Student: What surface does this binder cover?

Tutor: It lies across strands of a cupin domain-containing protein from Ornithinimicrobiaceae, covering a hydrophobic patch bordered by arginines, a helix and proline-rich loops. All structures and outcomes here are model predictions, not experimental results.

Student: The target's sequence is: MTDPAHPVTGDLALTEDDASRVVDLQAEGASLLELARSGDRGRAVRSVIRQPGQNAILLAFPAGGGLPGHDAPGPASLLCLSGSVVLAAGEDEWRLPAGSAHVIPPVRHEVRAEVDSVCLLTVSLPLPADPPGTVS

The starting minibinder, 70 residues with two helices, is: SREELIRRIIEVIQEIIIFVSMFLDFLRYRAGRGDADGEEEERVRRFFLYWLRLFLEQLEDLLEKLRRAQ

In silico complex, binder last:
Amino acid sequence: MTDPAHPVTGDLALTEDDASRVVDLQAEGASLLELARSGDRGRAVRSVIRQPGQNAILLAFPAGGGLPGHDAPGPASLLCLSGSVVLAAGEDEWRLPAGSAHVIPPVRHEVRAEVDSVCLLTVSLPLPADPPGTVS
Amino acid sequence: SREELIRRIIEVIQEIIIFVSMFLDFLRYRAGRGDADGEEEERVRRFFLYWLRLFLEQLEDLLEKLRRAQ
């Protein structure tokens, strides 16, 4: 006889644990921003989604901080979760206030924060779909 | 707090290990295929080296903060 206070869904919770560790970008972003403020580099970073061919990196910048110039390895985009940043590439600049996103051009680019900001960088990588440990 | 520092240090170490593992998998994959795209390989190399350096710098800063907390 199944106990109504402990339904079968308790067993299904194991499947839901397998399905997701939900990343709380707001909480992680605030924590990263606090870390960035306590240092001198003008940023703190955390890889939050990692799978074959895809990475998402959470970025926190105190005002005036940012990411130094670098190249994107493949298709990439930048999403501003809070604050406001400027994405610069060559002579082009795009201001990204909170809630906005833009493609990262396939050239050297940098990010500068106008105010304390949190962003999510998503990058596609040309990596094997089946890592060696998953193919027999 | 000290607990938060230790937790953050562990997370950064895990990120570094995963990134190194992904890079090694890429290198093994390219060597095994025999097809060469030198520009693609260089872009992937720059990506991994760039972010690994940033994670390592962050780890060093966290370790210094932990030492000072003694």

The binder's Lys65 hydrogen-bonds to target Ser38. Is the Lys65Tyr candidate expected to keep, gain or lose binding?

Tutor: Likely to lose a great deal. No reliable bound arrangement emerges, so I can only guess that a rigid ring fits poorly against the target's helix. The starting design remains the reference, our best so far.

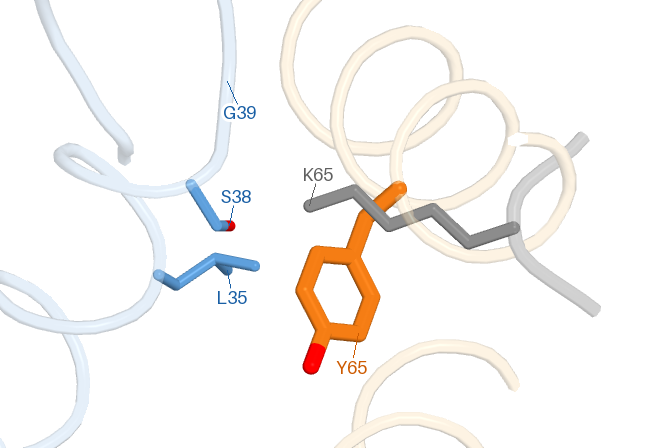
Lys65Tyr, with the old side chain gray, the new one orange, and target Leu35, Ser38 and Gly39 blue. These views use one predicted model apiece and draw its polar contacts as dashes; the text counts only contacts that most of the models share.

Student: Binder Glu11 forms a salt bridge with target Arg46, and binder Arg28 grazes target Pro132. Does Glu11Leu + Arg28Ile help or hurt?

Tutor: It hurts, in the prediction. Ile28 still grazes that proline, but Leu11 leaves the arginine, and binder Glu15 loses contacts with target Arg46 and Ser47. This edge may need a polar partner.

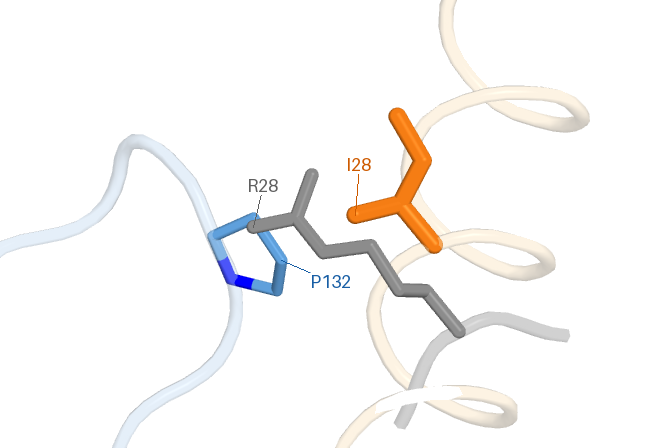
Arg28Ile beside target Pro132.

Student: Binder Tyr50 hydrogen-bonds to the target's His70 and Pro68 backbone, while Glu11 sits near target Glu28 as well as Arg46. Tell me if Glu11Gln + Tyr50Phe compromises binding.

Tutor: It doesn't; predicted binding strengthens, and this becomes the reference. Gln11 hydrogen-bonds to target Arg46, plausibly avoiding repulsion from Glu28. Phe50 still rests against target Pro68 and His70, so the hydroxyl seems dispensable. Either mutation could be responsible.

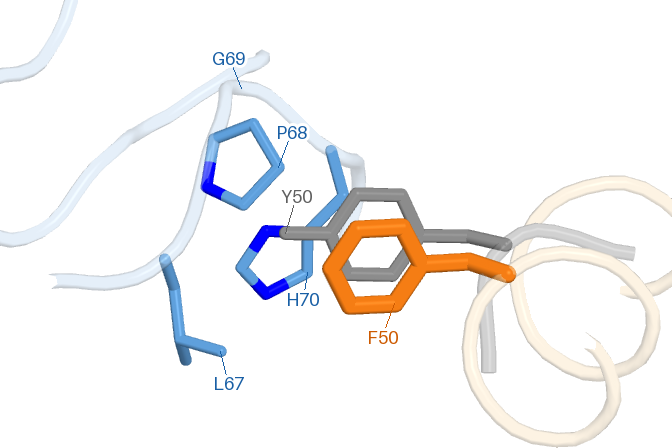
Tyr50Phe with target Leu67, Pro68, Gly69 and His70.

Student: Binder Glu15 touches target Arg46 and bonds to the Ser47 backbone; binder Met22 brushes target Asn55 and Leu125. Is binding better with Glu15Ser + Met22Asn?

Tutor: No, it is predicted to be far worse, with no dependable placement of the binder. Serine may be too short to reach that backbone, though the asparagine could also matter.

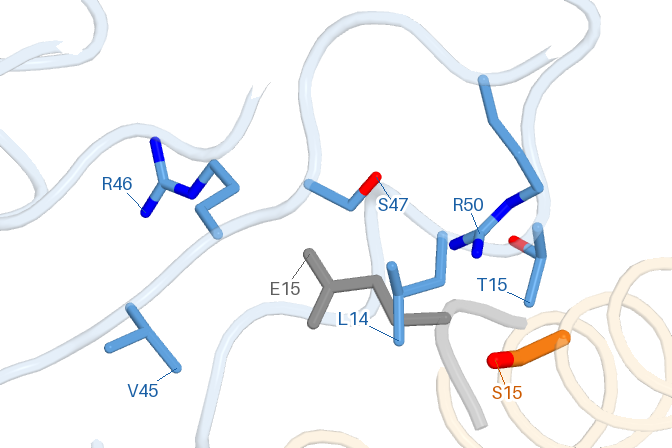
Glu15Ser near target Arg46, Ser47 and Arg50.

Student: Binder Phe50 lies against target Pro68 and His70, and Phe55 against target Val45. If the reference acquires Phe50Leu + Phe55Tyr, which way does binding move?

Tutor: Sharply downward, most likely. Leu50 loses the proline, while Tyr55 keeps the valine. The loop may prefer a flat ring, or the added hydroxyl may be costly to bury.

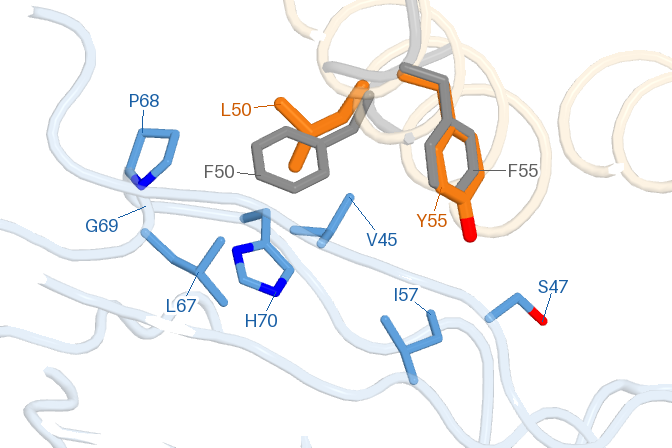
Phe50Leu + Phe55Tyr with target Val45, Pro68 and His70.

Student: Binder Phe47 sits among target Pro73, Val123 and Leu125. Should I expect Phe47Trp to keep, gain or lose binding?

Tutor: Expect a gain. Trp47 keeps those partners and reaches target Asn55, suggesting that the larger ring fills the space better. It joins the reference.

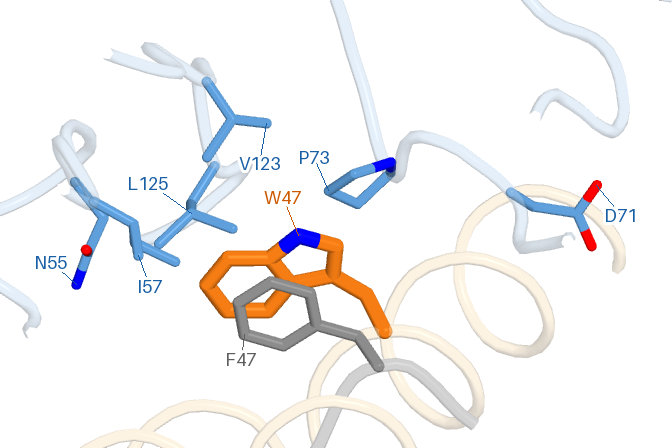
Phe47Trp among target Asn55, Pro73, Val123 and Leu125.

Student: Binder Arg8 bonds to target Glu28 and Ser31, Ile13 has no steady partner, Phe50 meets the target's Pro68 loop, and Leu54 touches target Arg43. Does Arg8Ala + Ile13Gln + Phe50Ile + Leu54Lys help or hurt?

Tutor: It hurts badly in the model, leaving no trustworthy complex. Losing the ring and putting lysine beside an arginine are plausible causes, but their effects cannot be separated.

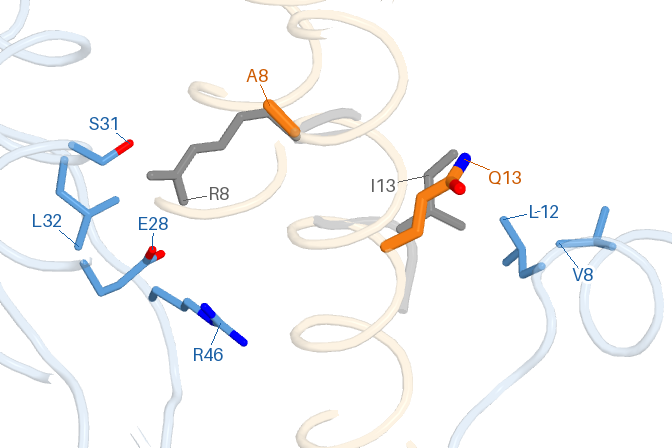
Arg8Ala + Ile13Gln laid onto the earlier design's pose, near target Leu12, Glu28 and Ser31.

Student: Besides Arg8's bonds, binder Glu40 touches target Pro126, binder Arg43 skims target Pro73, and binder Glu57 pairs with target Arg41 and Arg43. Tell me if Arg8Phe + Glu40Tyr + Arg43Leu + Glu57Arg compromises binding.

Tutor: Yes, predicted binding suffers severely. The new Phe8, Tyr40 and Leu43 meet target Leu35, Pro126 and Pro73, respectively. However, Arg57 trades salt bridges for a like charge beside target Arg41, which probably outweighs that packing.

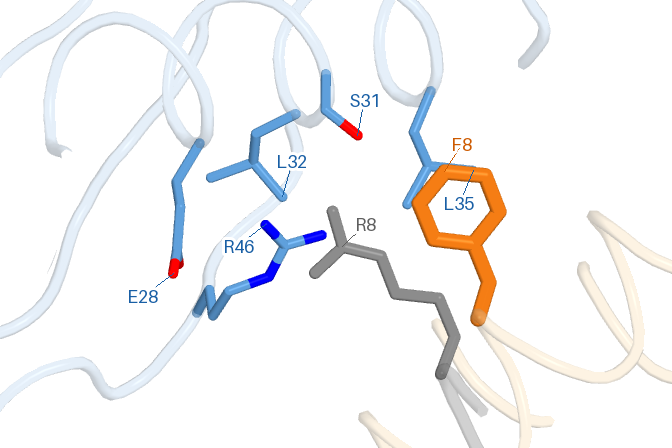
Arg8Phe near target Glu28, Ser31 and Leu35.

Student: Binder Ile10 has no lasting target contact. Is binding better with Ile10Trp?

Tutor: No, it is computed to be about the same, so the reference stands. Trp10 reaches target Leu12, but contacts with target Ser47, Asn55 and Leu127 fall away elsewhere, perhaps cancelling the benefit.

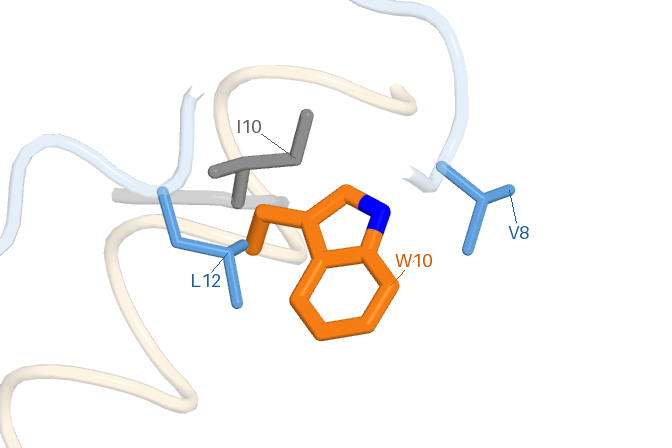
Ile10Trp beside target Val8 and Leu12.

Student: The binder's Ile10, Gln14 and Ile17 at most brush the target's N-terminal stretch, while Phe50 contacts target Pro68 and His70. Where would Ile10Leu + Gln14Phe + Ile17Phe + Phe50Arg take binding?

Tutor: Far downward, by prediction. Phe14 finds target Leu14 and Thr15. Arg50 bonds to the target's Gly69 backbone, but leaves Pro68 and approaches Arg108, so lost packing and charge repulsion may contribute.

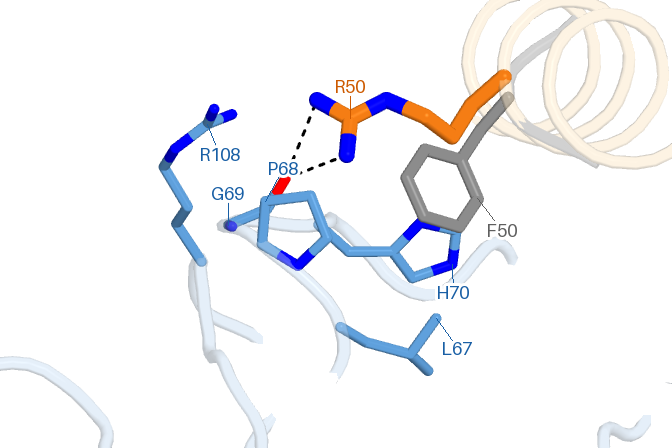
Phe50Arg with target Pro68, Gly69, His70 and Arg108.

Student: Binder Arg43 skims target Ala72 and Pro73, and Leu54 leans on the target's own Arg43. Is Arg43Lys + Leu54Trp expected to keep, gain or lose binding?

Tutor: Likely to lose heavily. Lys43 changes little, while Trp54 adds target Leu67 and Pro68. Contacts shift along the binder's other helix, hinting that the bulk disturbs the overall fit.

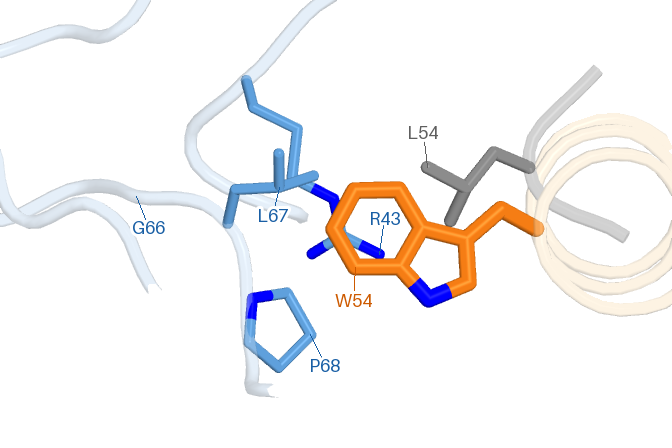
Leu54Trp near target Arg43, Leu67 and Pro68.

Student: Does Leu54Phe alone, at that same contact with target Arg43, help or hurt?

Tutor: It hurts predicted binding greatly. This ring also reaches target Leu67 and Pro68, but binder Glu57 loses its salt bridge to target Arg43. Position 54 seems too confined for an aromatic, despite the added contacts.

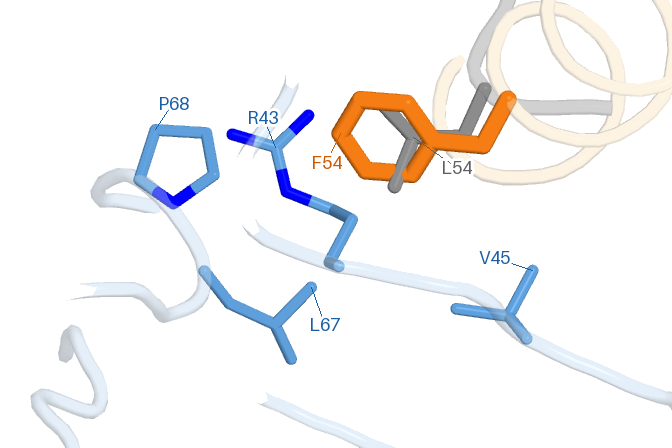
Leu54Phe among target Arg43, Val45, Leu67 and Pro68.

Student: Binder Ile18 rests on target Arg50, and Lys65 bonds to target Ser38. Tell me if Ile18Tyr + Lys65Arg compromises binding.

Tutor: No, modelled binding is about the same, and neither is adopted. Tyr18 adds a hydrogen bond to the target's Gln51 backbone, while Arg65 holds the serine's side chain but loses its backbone. These may offset each other.

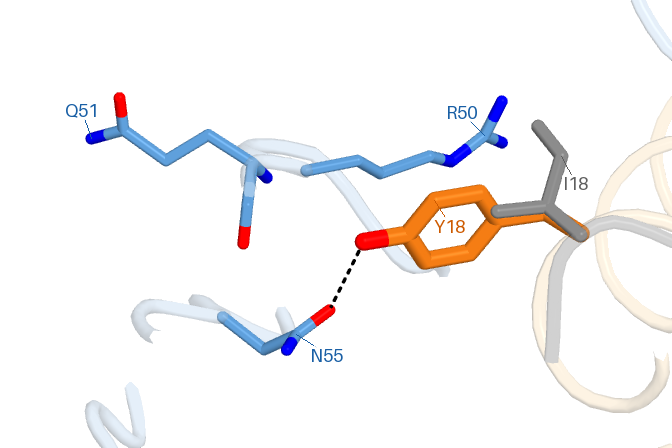
Ile18Tyr with target Arg50, Gln51 and Asn55.

Student: Binder Glu40 touches target Pro126, and Phe48 just reaches target Leu127. Is binding better with Glu40Asp + Phe48Met?

Tutor: No, the prediction is worse. Asp40 loses steady contact and Met48 only grazes target Leu125, so the hold on this loop probably loosens.

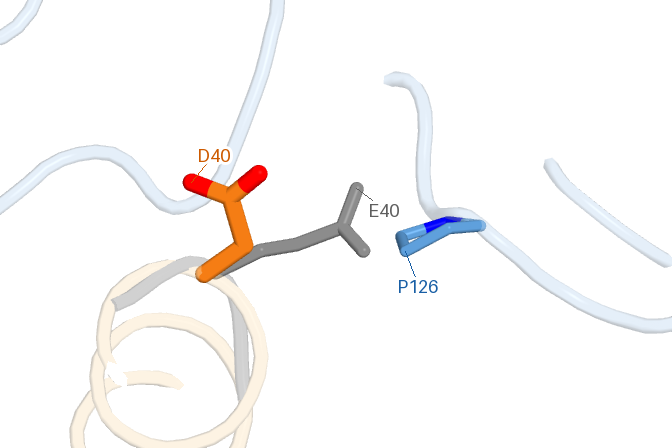
Glu40Asp beside target Pro126.

Student: Binder Gln11 lies against target Arg46, and Asp25 against target Pro132. Which way would Gln11Asp + Asp25Phe move binding?

Tutor: Steeply downward, the model suggests. Both new residues scarcely reach those partners, and binder Glu15 loses its bond to the target's Ser47 backbone. Aspartate may be too short at position 11, and it restores a negative charge there.

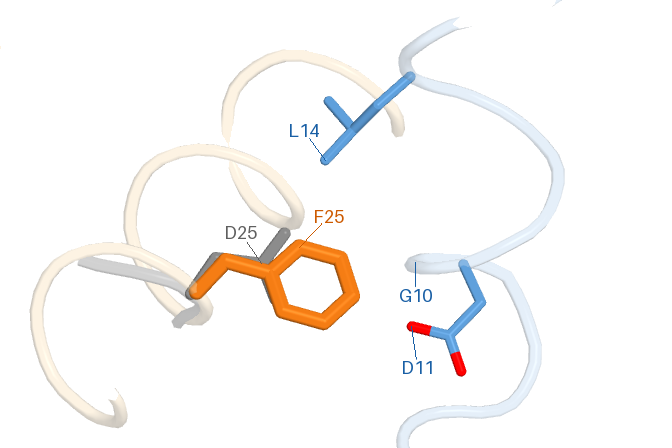
Asp25Phe, with the old binder laid onto the new pose, near target Gly10, Asp11 and Leu14.

Student: The binder's Glu15, Ile18 and Leu54 meet the target's Ser47 backbone, Arg50 and Arg43, respectively; binder Arg33, in the loop, has no steady partner. Should Glu15Asp + Ile18Tyr + Arg33Glu + Leu54Ile keep, gain or lose binding?

Tutor: It is predicted to gain, and becomes the reference. Asp15 keeps the backbone bond and forms a salt bridge with target Arg50. Tyr18 hydrogen-bonds to target Gln51 and Asn55, Ile54 adds target Val45, and Glu33 stays free. Tyr18 brings no net gain alongside Arg65, so it may depend on Asp15, but no mutation here earns sole credit.

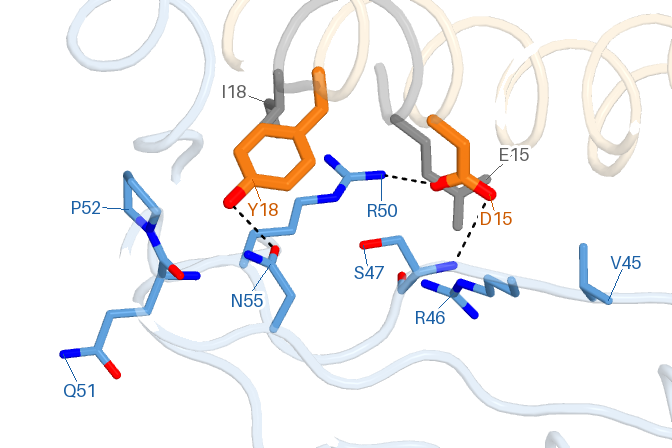
Glu15Asp + Ile18Tyr with target Ser47, Arg50, Gln51 and Asn55.

Student: Binder Arg8 bonds to target Glu28 and Ser31 and touches Leu35. Does Arg8Leu help or hurt?

Tutor: Neither, as computed, and Arg8 stays. Leu8 only brushes the target's helix, while binder Gln58 picks up target Leu35. The arginine's bonds apparently add little, perhaps because water competes for them.

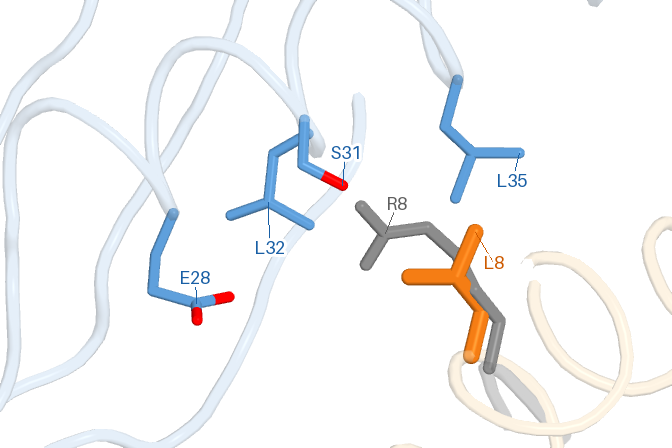
Arg8Leu near target Glu28, Ser31, Leu32 and Leu35.

Student: Binder Tyr18 engages target Arg50, Gln51 and Asn55, and Gln58 bonds to the target's Val45 backbone. Tell me if Tyr18Arg + Gln58Tyr compromises binding.

Tutor: Yes, expected binding weakens. Arg18 pairs with target Asp17 and Asp18 but sits beside the positive Arg50, and Tyr58 touches target Ala44 and Val45. Both positions give up backbone hydrogen bonds, a plausible cost.

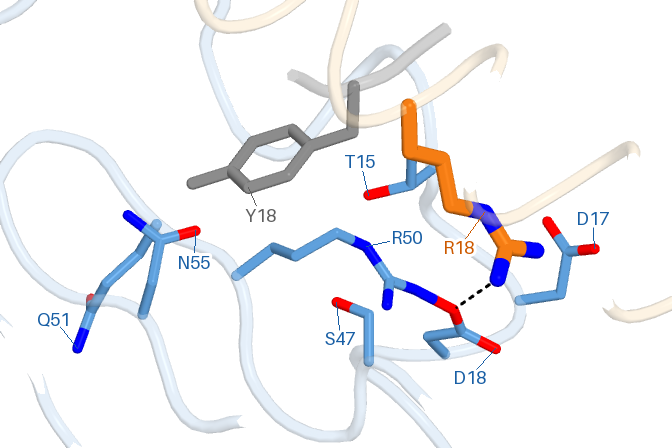
Tyr18Arg near target Asp17, Asp18 and Arg50.

Student: Which design comes out best overall?

Tutor: The one carrying Glu11Gln + Glu15Asp + Ile18Tyr + Arg33Glu + Phe47Trp + Tyr50Phe + Leu54Ile. It is predicted to bind far better than the start, with a confidently modelled interface.

Its sequence is: SREELIRRIIQVIQDIIYFVSMFLDFLRYRAGEGDADGEEEERVRRWFLFWLRIFLEQLEDLLEKLRRAQ

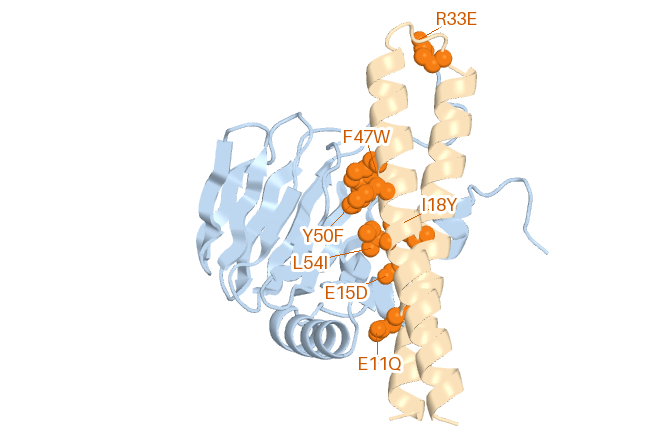
The final complex, with the target pale blue, the binder pale orange, and side chains that differ from the start as orange spheres.

Student: So what does this target want from a binder?

Tutor: The predictions favor an aromatic core on the binder's second helix: Trp47 against target Pro73, Val123 and Leu125, Phe50 against target Pro68 and His70, and the unvaried Trp51 over target Val45, Ile57, Leu59, Leu67 and Leu121. Only Trp47 shows its benefit in isolation. Binder position 54 suits a compact aliphatic, isoleucine or leucine.

Around that core, they favor polar partners for the target's arginines: neutral Gln11 for Arg46, Asp15 for Arg50, and Glu57 and Asp61 for Arg41. The binder's Asp15, Tyr18, Gln58 and Lys65 also hydrogen-bond to the target's backbone, while position 8 tolerates leucine.

They argue against aromatics at binder position 54 and tyrosine at 65. Less certainly, since other mutations come along, they disfavor removing the ring at 50, reversing the charge at 57, serine at 15, and leucine or aspartate at 11. Extra contacts seem to pay only when the rest of the interface still fits.